A histidine on a β-strand, with leucines nearby and a glutamate-rich loop alongside, marks this site on the target, MDMPI (mycothiol maleylpyruvate isomerase) from Pseudonocardiaceae. The binder is a nanobody. Every structure and every effect on binding described here is predicted by computer, not measured.

Target sequence: MRAGEAPREWERLLEWWEQQRAALRAVFDRGPGAPTRLPFSSYPPVVASWARRQAHEAAIHRVDAELALGVETVTFDPAFAADGIDELLMLLVHRRSGWSEFSADGTVLVHAEDAGRLWSVRLAPGSAPQLAEEPFEPDVTIEGSADAVYRAVWRRPSEAKITGEVALLEPLAAP

Starting nanobody: EVQLVESGGGLVQAGGSLRLSCVASGITLDSRLTAWYRQPPGNERDWVATILGSSTQQADSVKGRFTVSRDNAKNTLYLQMNSLEPEDTATYYCWDRKNKIWGQGTLVTVSS

Numbering is sequential along each chain, not by an antibody scheme. Mutations are always in the nanobody, and each round is compared with the reference, the best design so far. Initially, the nanobody's CDR2 lies against the target's His111 and Leu118, while its framework, CDR1 and CDR3 meet the target loop from Glu133 to Pro138.

Q: What does Ser31Gly do in CDR1?

A: It is predicted to be tolerated, ranking about level with the reference, and is not kept. Neither residue makes steady contact with the target. Elsewhere, the nanobody's Lys100 loses its salt bridge to target Glu137, at no evident cost.

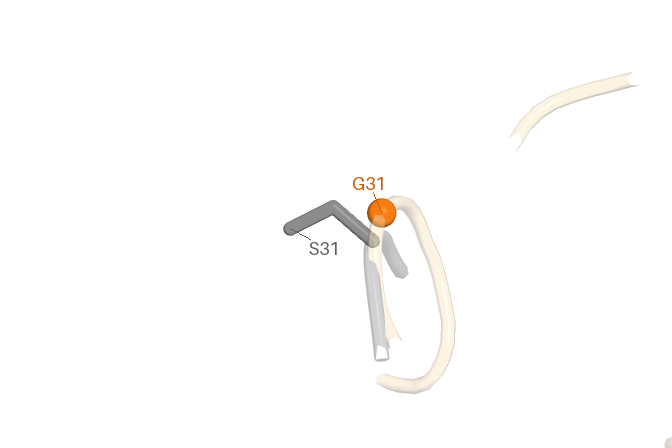
Ser31Gly, with no target residue near enough to draw; close-ups show old side chains in gray, new ones in orange and target residues in blue. Dashes in these pictures mark polar contacts in a single prediction; the discussion ignores those that don't recur across predictions.

Q: How does Ser54Pro in CDR2 fare?

A: It ranks worse and is dropped. The serine only grazes target Glu113, yet the proline variant has no reliable pose. Proline restricts the backbone, so it may distort the loop.

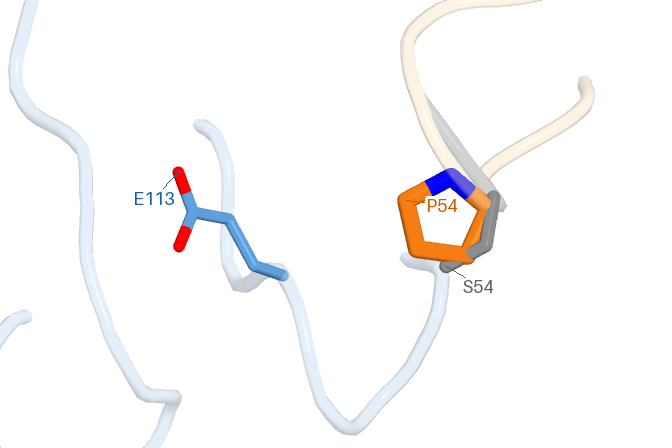
Ser54Pro beside target Glu113.

Q: What about Ser55Tyr, one position along?

A: Predicted affinity decreases. The serine hydrogen-bonds to target His111 and rests against His111, Gly116 and Leu118. The variant cannot be placed with confidence, perhaps because an aromatic ring is too large for this spot.

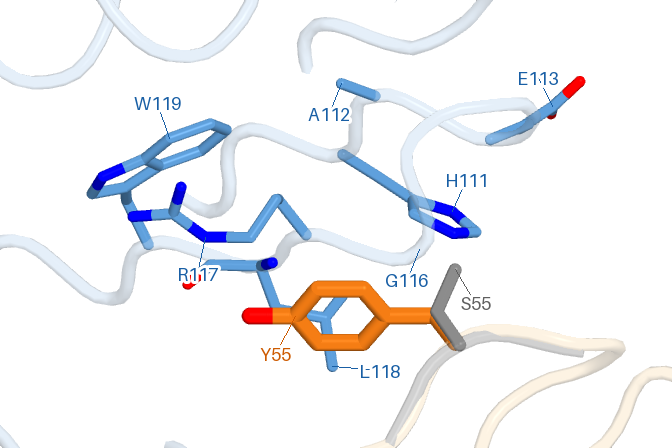
Ser55Tyr overlaid on the earlier pose, near target His111, Gly116 and Leu118.

Q: What follows from Thr50Lys in CDR2?

A: It is predicted to be damaging. The threonine sits against target Pro135, and with lysine the pose becomes uncertain. Despite the glutamates nearby, a long charged chain probably fits poorly against a nonpolar ring.

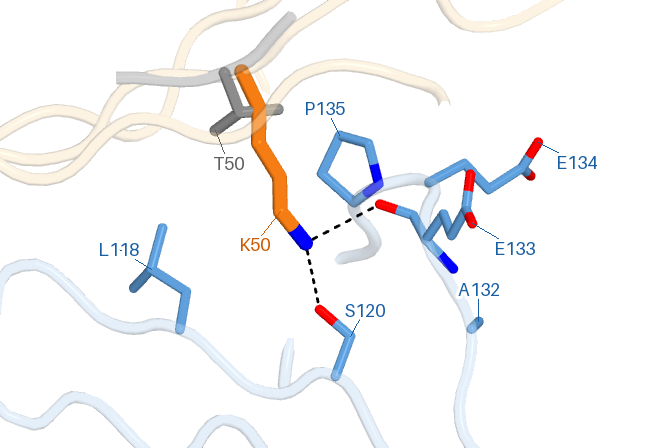
Thr50Lys with target Leu118, Glu133, Glu134 and Pro135.

Q: How does the CDR2 pair Thr56Glu+Ala59Ser compare?

A: Predicted binding is essentially unchanged, and the reference stays. Before and after, position 56 just brushes target Gly116 and position 59 just brushes target Glu133. Both appear peripheral.

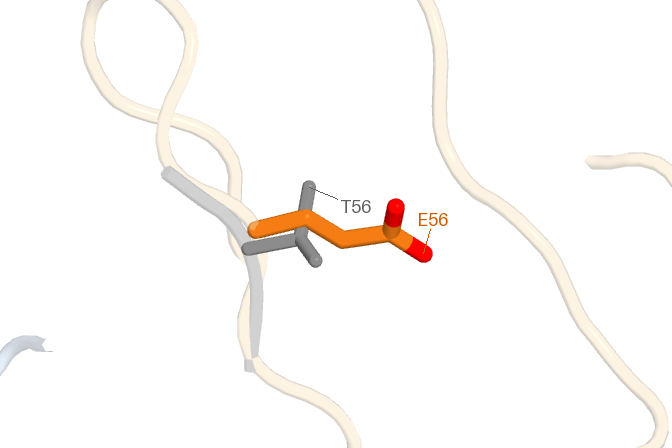
Thr56Glu, with no target residue close enough to show.

Q: What is the effect of Ser55Val?

A: The variant is predicted to bind more weakly, and its placement is unclear. Valine is compact but has no hydroxyl to make serine's hydrogen bond to target His111. Small size alone seems insufficient here.

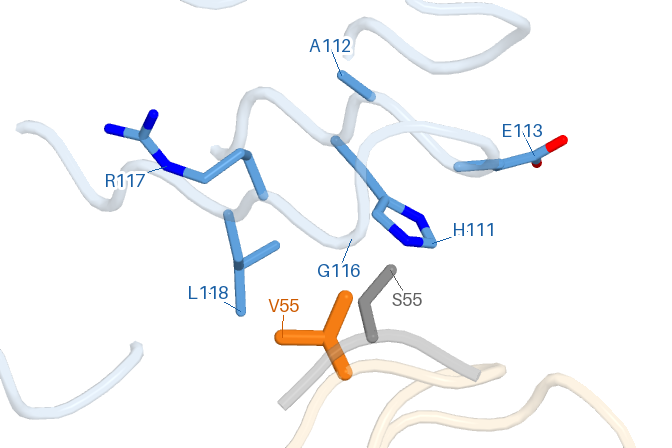
Ser55Val among target His111, Gly116, Arg117 and Leu118.

Q: What happens with Leu52Phe+Thr56Asn in CDR2?

A: The pair is predicted to diminish binding. The leucine lies against target His111 and Leu118, while the threonine hardly reaches Gly116. The variant lacks a dependable pose, and the two mutations' effects cannot be separated.

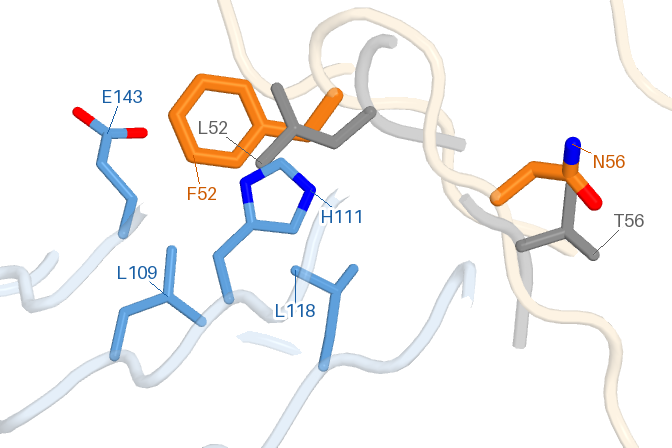
Leu52Phe+Thr56Asn with target Leu109, His111, Leu118 and Glu143.

Q: Where does Ser55His+Gln57Phe rank?

A: It ranks worse, with no settled pose. The nanobody's Gln57, also in CDR2, leans on target Leu118 and hydrogen-bonds to its backbone, a bond that a phenylalanine side chain cannot make. Histidine may also crowd target His111. Either could be responsible.

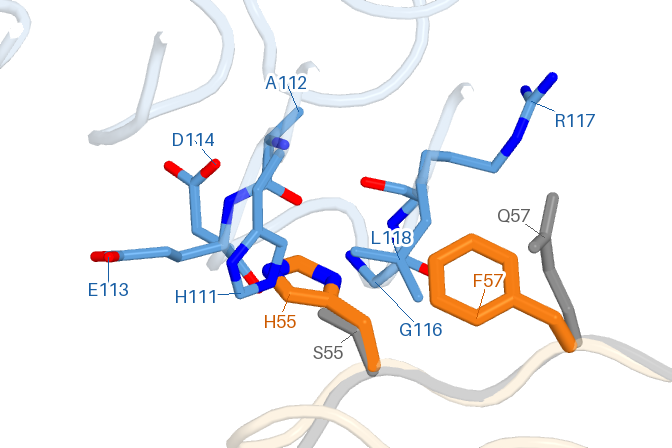
Ser55His+Gln57Phe overlaid on the earlier pose, near target His111, Gly116 and Leu118.

Q: What does Leu33Pro do in CDR1?

A: Predicted affinity decreases. The leucine makes a nonpolar contact with target Pro135, whereas the variant finds no convincing position. Proline may both shorten that reach and disturb the nanobody's backbone.

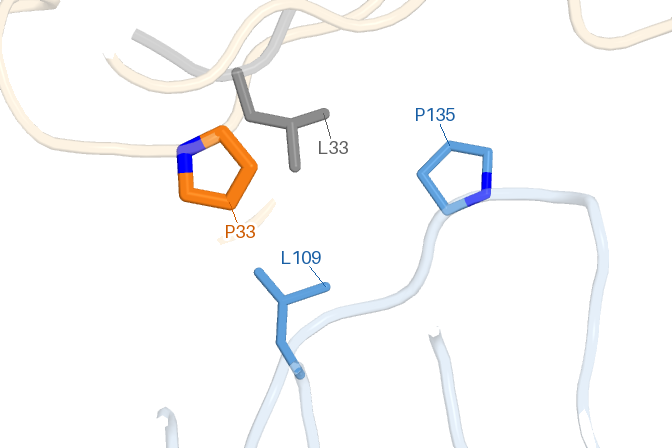
Leu33Pro near target Leu109 and Pro135.

Q: How does Ser54Tyr+Gln57Ile turn out?

A: The combination is predicted to be damaging and leaves the pose in doubt. The serine has little contact to lose, but isoleucine cannot replace the glutamine's hydrogen bond to the backbone of target Leu118. That is a plausible cause, though the bulky tyrosine may contribute.

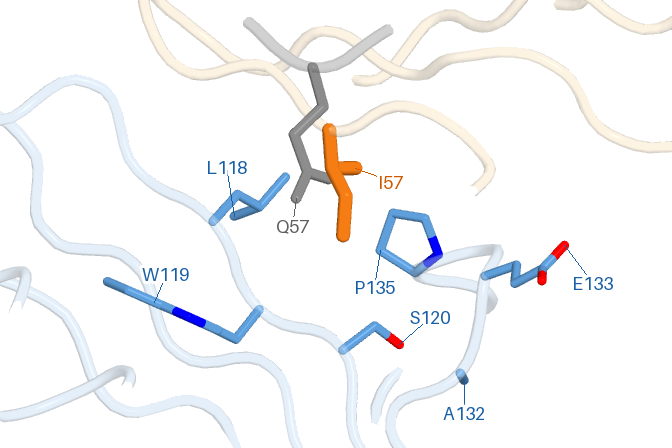
Gln57Ile with target Leu118, Ser120, Glu133 and Pro135.

Q: And Ser55His+Gln57Leu?

A: This variant is predicted to bind more weakly and cannot be positioned reliably. It replaces the side chains that hydrogen-bond to target His111 and Leu118. Every nonpolar replacement of the nanobody's Gln57 has come with another mutation, so the glutamine's importance remains an inference.

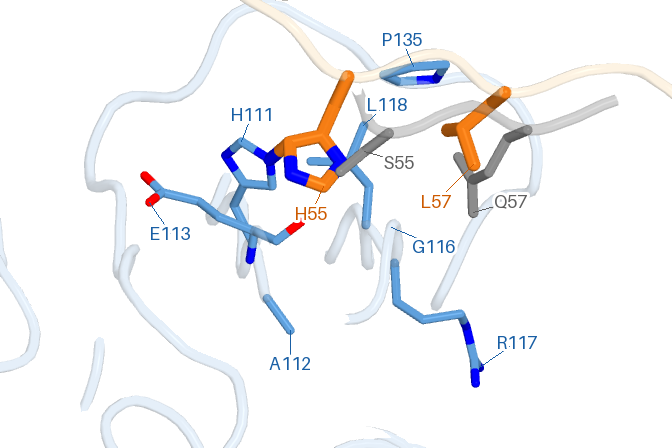
Ser55His+Gln57Leu near target His111, Gly116, Leu118 and Pro135.

Q: What comes of Ser55Thr?

A: It is predicted to boost binding and becomes the reference. Threonine keeps the hydrogen bond to target His111 and the packing against His111 and Gly116, and here meets Arg117 in place of Leu118. Valine has nearly the same shape but ranks worse than serine, which suggests that the hydroxyl matters and that an extra methyl helps alongside it.

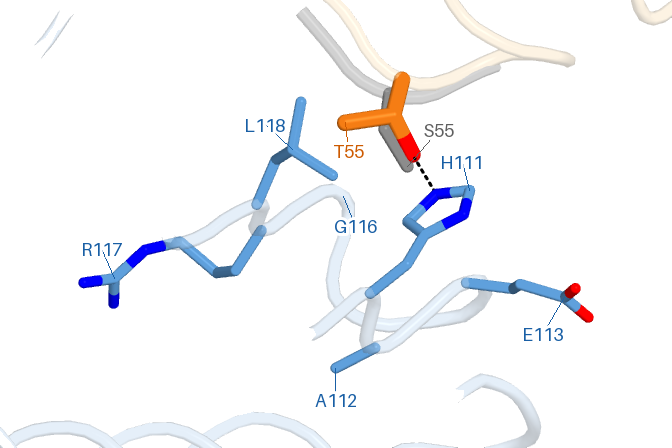
Ser55Thr with target His111, Gly116, Arg117 and Leu118.

Q: How does Ser54Gly+Thr55Asn compare?

A: It ranks far worse and is discarded. Threonine's hydrogen bond to target His111 and its snug packing give way to an uncertain pose. Asparagine's amide may have the wrong geometry, or glycine may loosen the loop; this round cannot distinguish them.

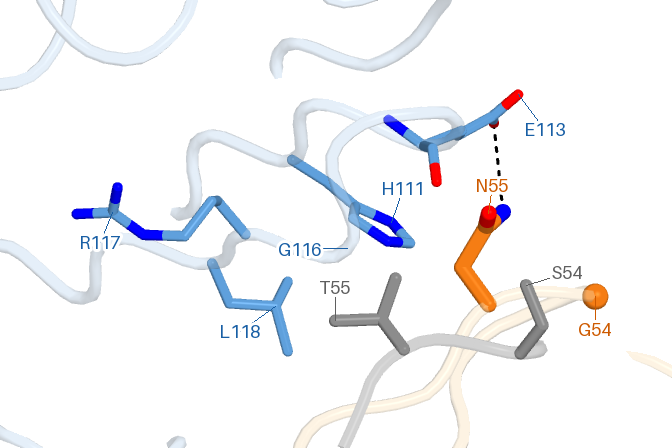
Ser54Gly+Thr55Asn near target His111, Glu113, Gly116 and Arg117.

Q: What is the result of Leu52Tyr?

A: Predicted affinity increases, and the mutation joins Thr55 in the reference. In the preceding reference, the leucine packs only against target His111. Tyrosine spans Leu109, His111, Leu118 and Glu143 and hydrogen-bonds to Glu143, while the nanobody's Arg97 loses contact with target Pro138.

The ring seems to cover the nonpolar patch while its hydroxyl satisfies the acidic edge. Phenylalanine lacks that hydroxyl, although its pairing with Thr56Asn prevents a clean comparison.

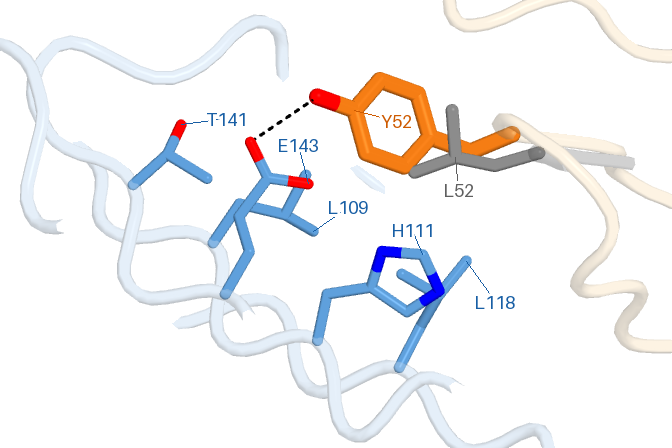
Leu52Tyr with target Leu109, His111, Leu118, Thr141 and Glu143.

Q: What does Ser54Glu+Arg97Ala do across CDR2 and CDR3?

A: The pair is predicted to be strongly advantageous, and both mutations are carried forward. Position 54 has no steady target contact before or after. At 97, arginine's hydrogen bond to the backbone of target Pro135 gives way to alanine packing against Glu137. The nanobody's Trp95 now reaches Pro135, while its Tyr37 stops packing against Glu134.

Removing a long side chain may let the tryptophan settle against the target, but neither mutation is tested alone, so the gain belongs to the pair.

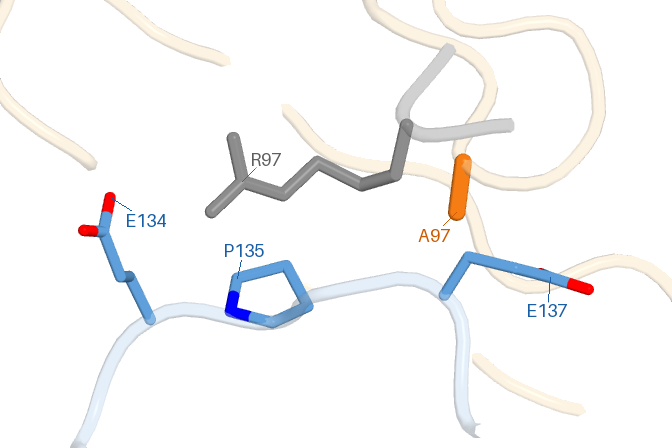
Arg97Ala beside target Glu134, Pro135 and Glu137.

Q: How does Ala97Met fare?

A: It is predicted to diminish binding, so alanine stays. Methionine touches more of the target, adding Pro135 and Phe136 to Glu137, and the nanobody's Tyr37 regains its packing against Glu134. However, its Trp95 loses Pro135. As with arginine, a long side chain here appears to compete with the tryptophan.

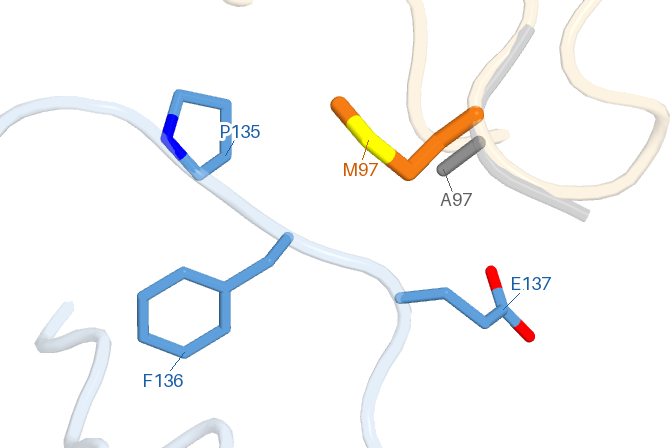
Ala97Met with target Pro135, Phe136 and Glu137.

Q: What about Lys98Arg in CDR3?

A: It is predicted to be tolerated, with no clear gain, and lysine is retained. Both residues lie against target Glu137, and arginine adds a salt bridge. Such bridges can be worth little when water competes for the charges, which may apply here.

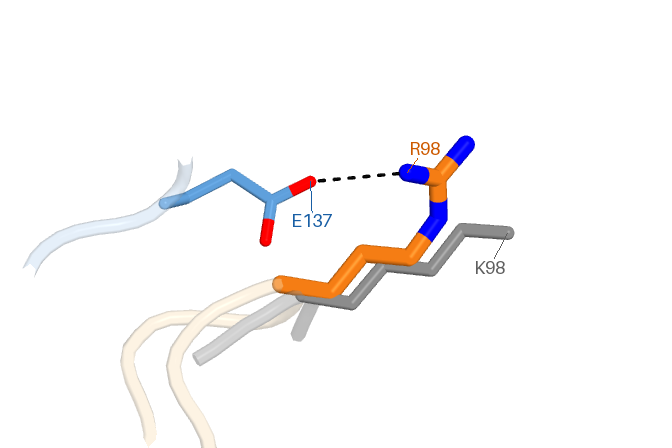
Lys98Arg beside target Glu137.

Q: What happens with Tyr52Thr?

A: Predicted affinity decreases sharply, and the reference stands. Tyrosine covers target Leu109, His111 and Leu118 and hydrogen-bonds to Glu143, while the threonine variant has no trustworthy pose. Threonine has a hydroxyl too, but is probably too short to cover the patch or reach the glutamate.

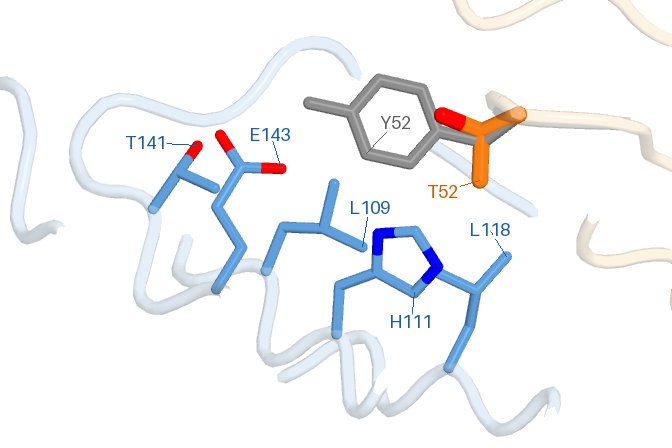
Tyr52Thr overlaid on the earlier pose, with target Leu109, His111, Leu118 and Glu143.

The best design overall carries Leu52Tyr+Ser54Glu+Ser55Thr+Arg97Ala. It ranks far better than the start, and its interface is predicted with confidence.

Final nanobody: EVQLVESGGGLVQAGGSLRLSCVASGITLDSRLTAWYRQPPGNERDWVATIYGETTQQADSVKGRFTVSRDNAKNTLYLQMNSLEPEDTATYYCWDAKNKIWGQGTLVTVSS

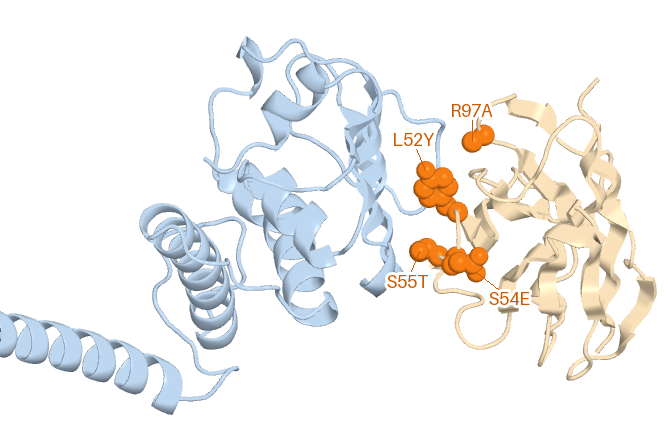
The final complex, with the target in pale blue, the nanobody in pale orange and side chains that differ from the start as orange spheres.

Against the target's strands, the predictions favor CDR2 side chains that combine packing with a hydrogen bond. Nanobody position 52 does best with tyrosine, which covers target Leu109, His111 and Leu118 and reaches Glu143. Position 55 prefers a small hydroxyl-bearing residue facing target His111, ideally threonine. Glutamine at 57, bonded to the backbone of target Leu118, appears worth keeping.

Along the target's loop, the favored design surrounds Pro135 with the nanobody's Leu33, Trp47, Thr50 and Trp95, and its Tyr37 hydrogen-bonds to Glu134. A small residue suits position 97, with alanine coming alongside Glu54 in the best design. Salt bridges to target Glu137 show little predicted benefit.

The predictions argue against proline at nanobody positions 33 or 54, lysine at 50, a short side chain at 52, a bulky or purely nonpolar one at 55, and a long one at 97.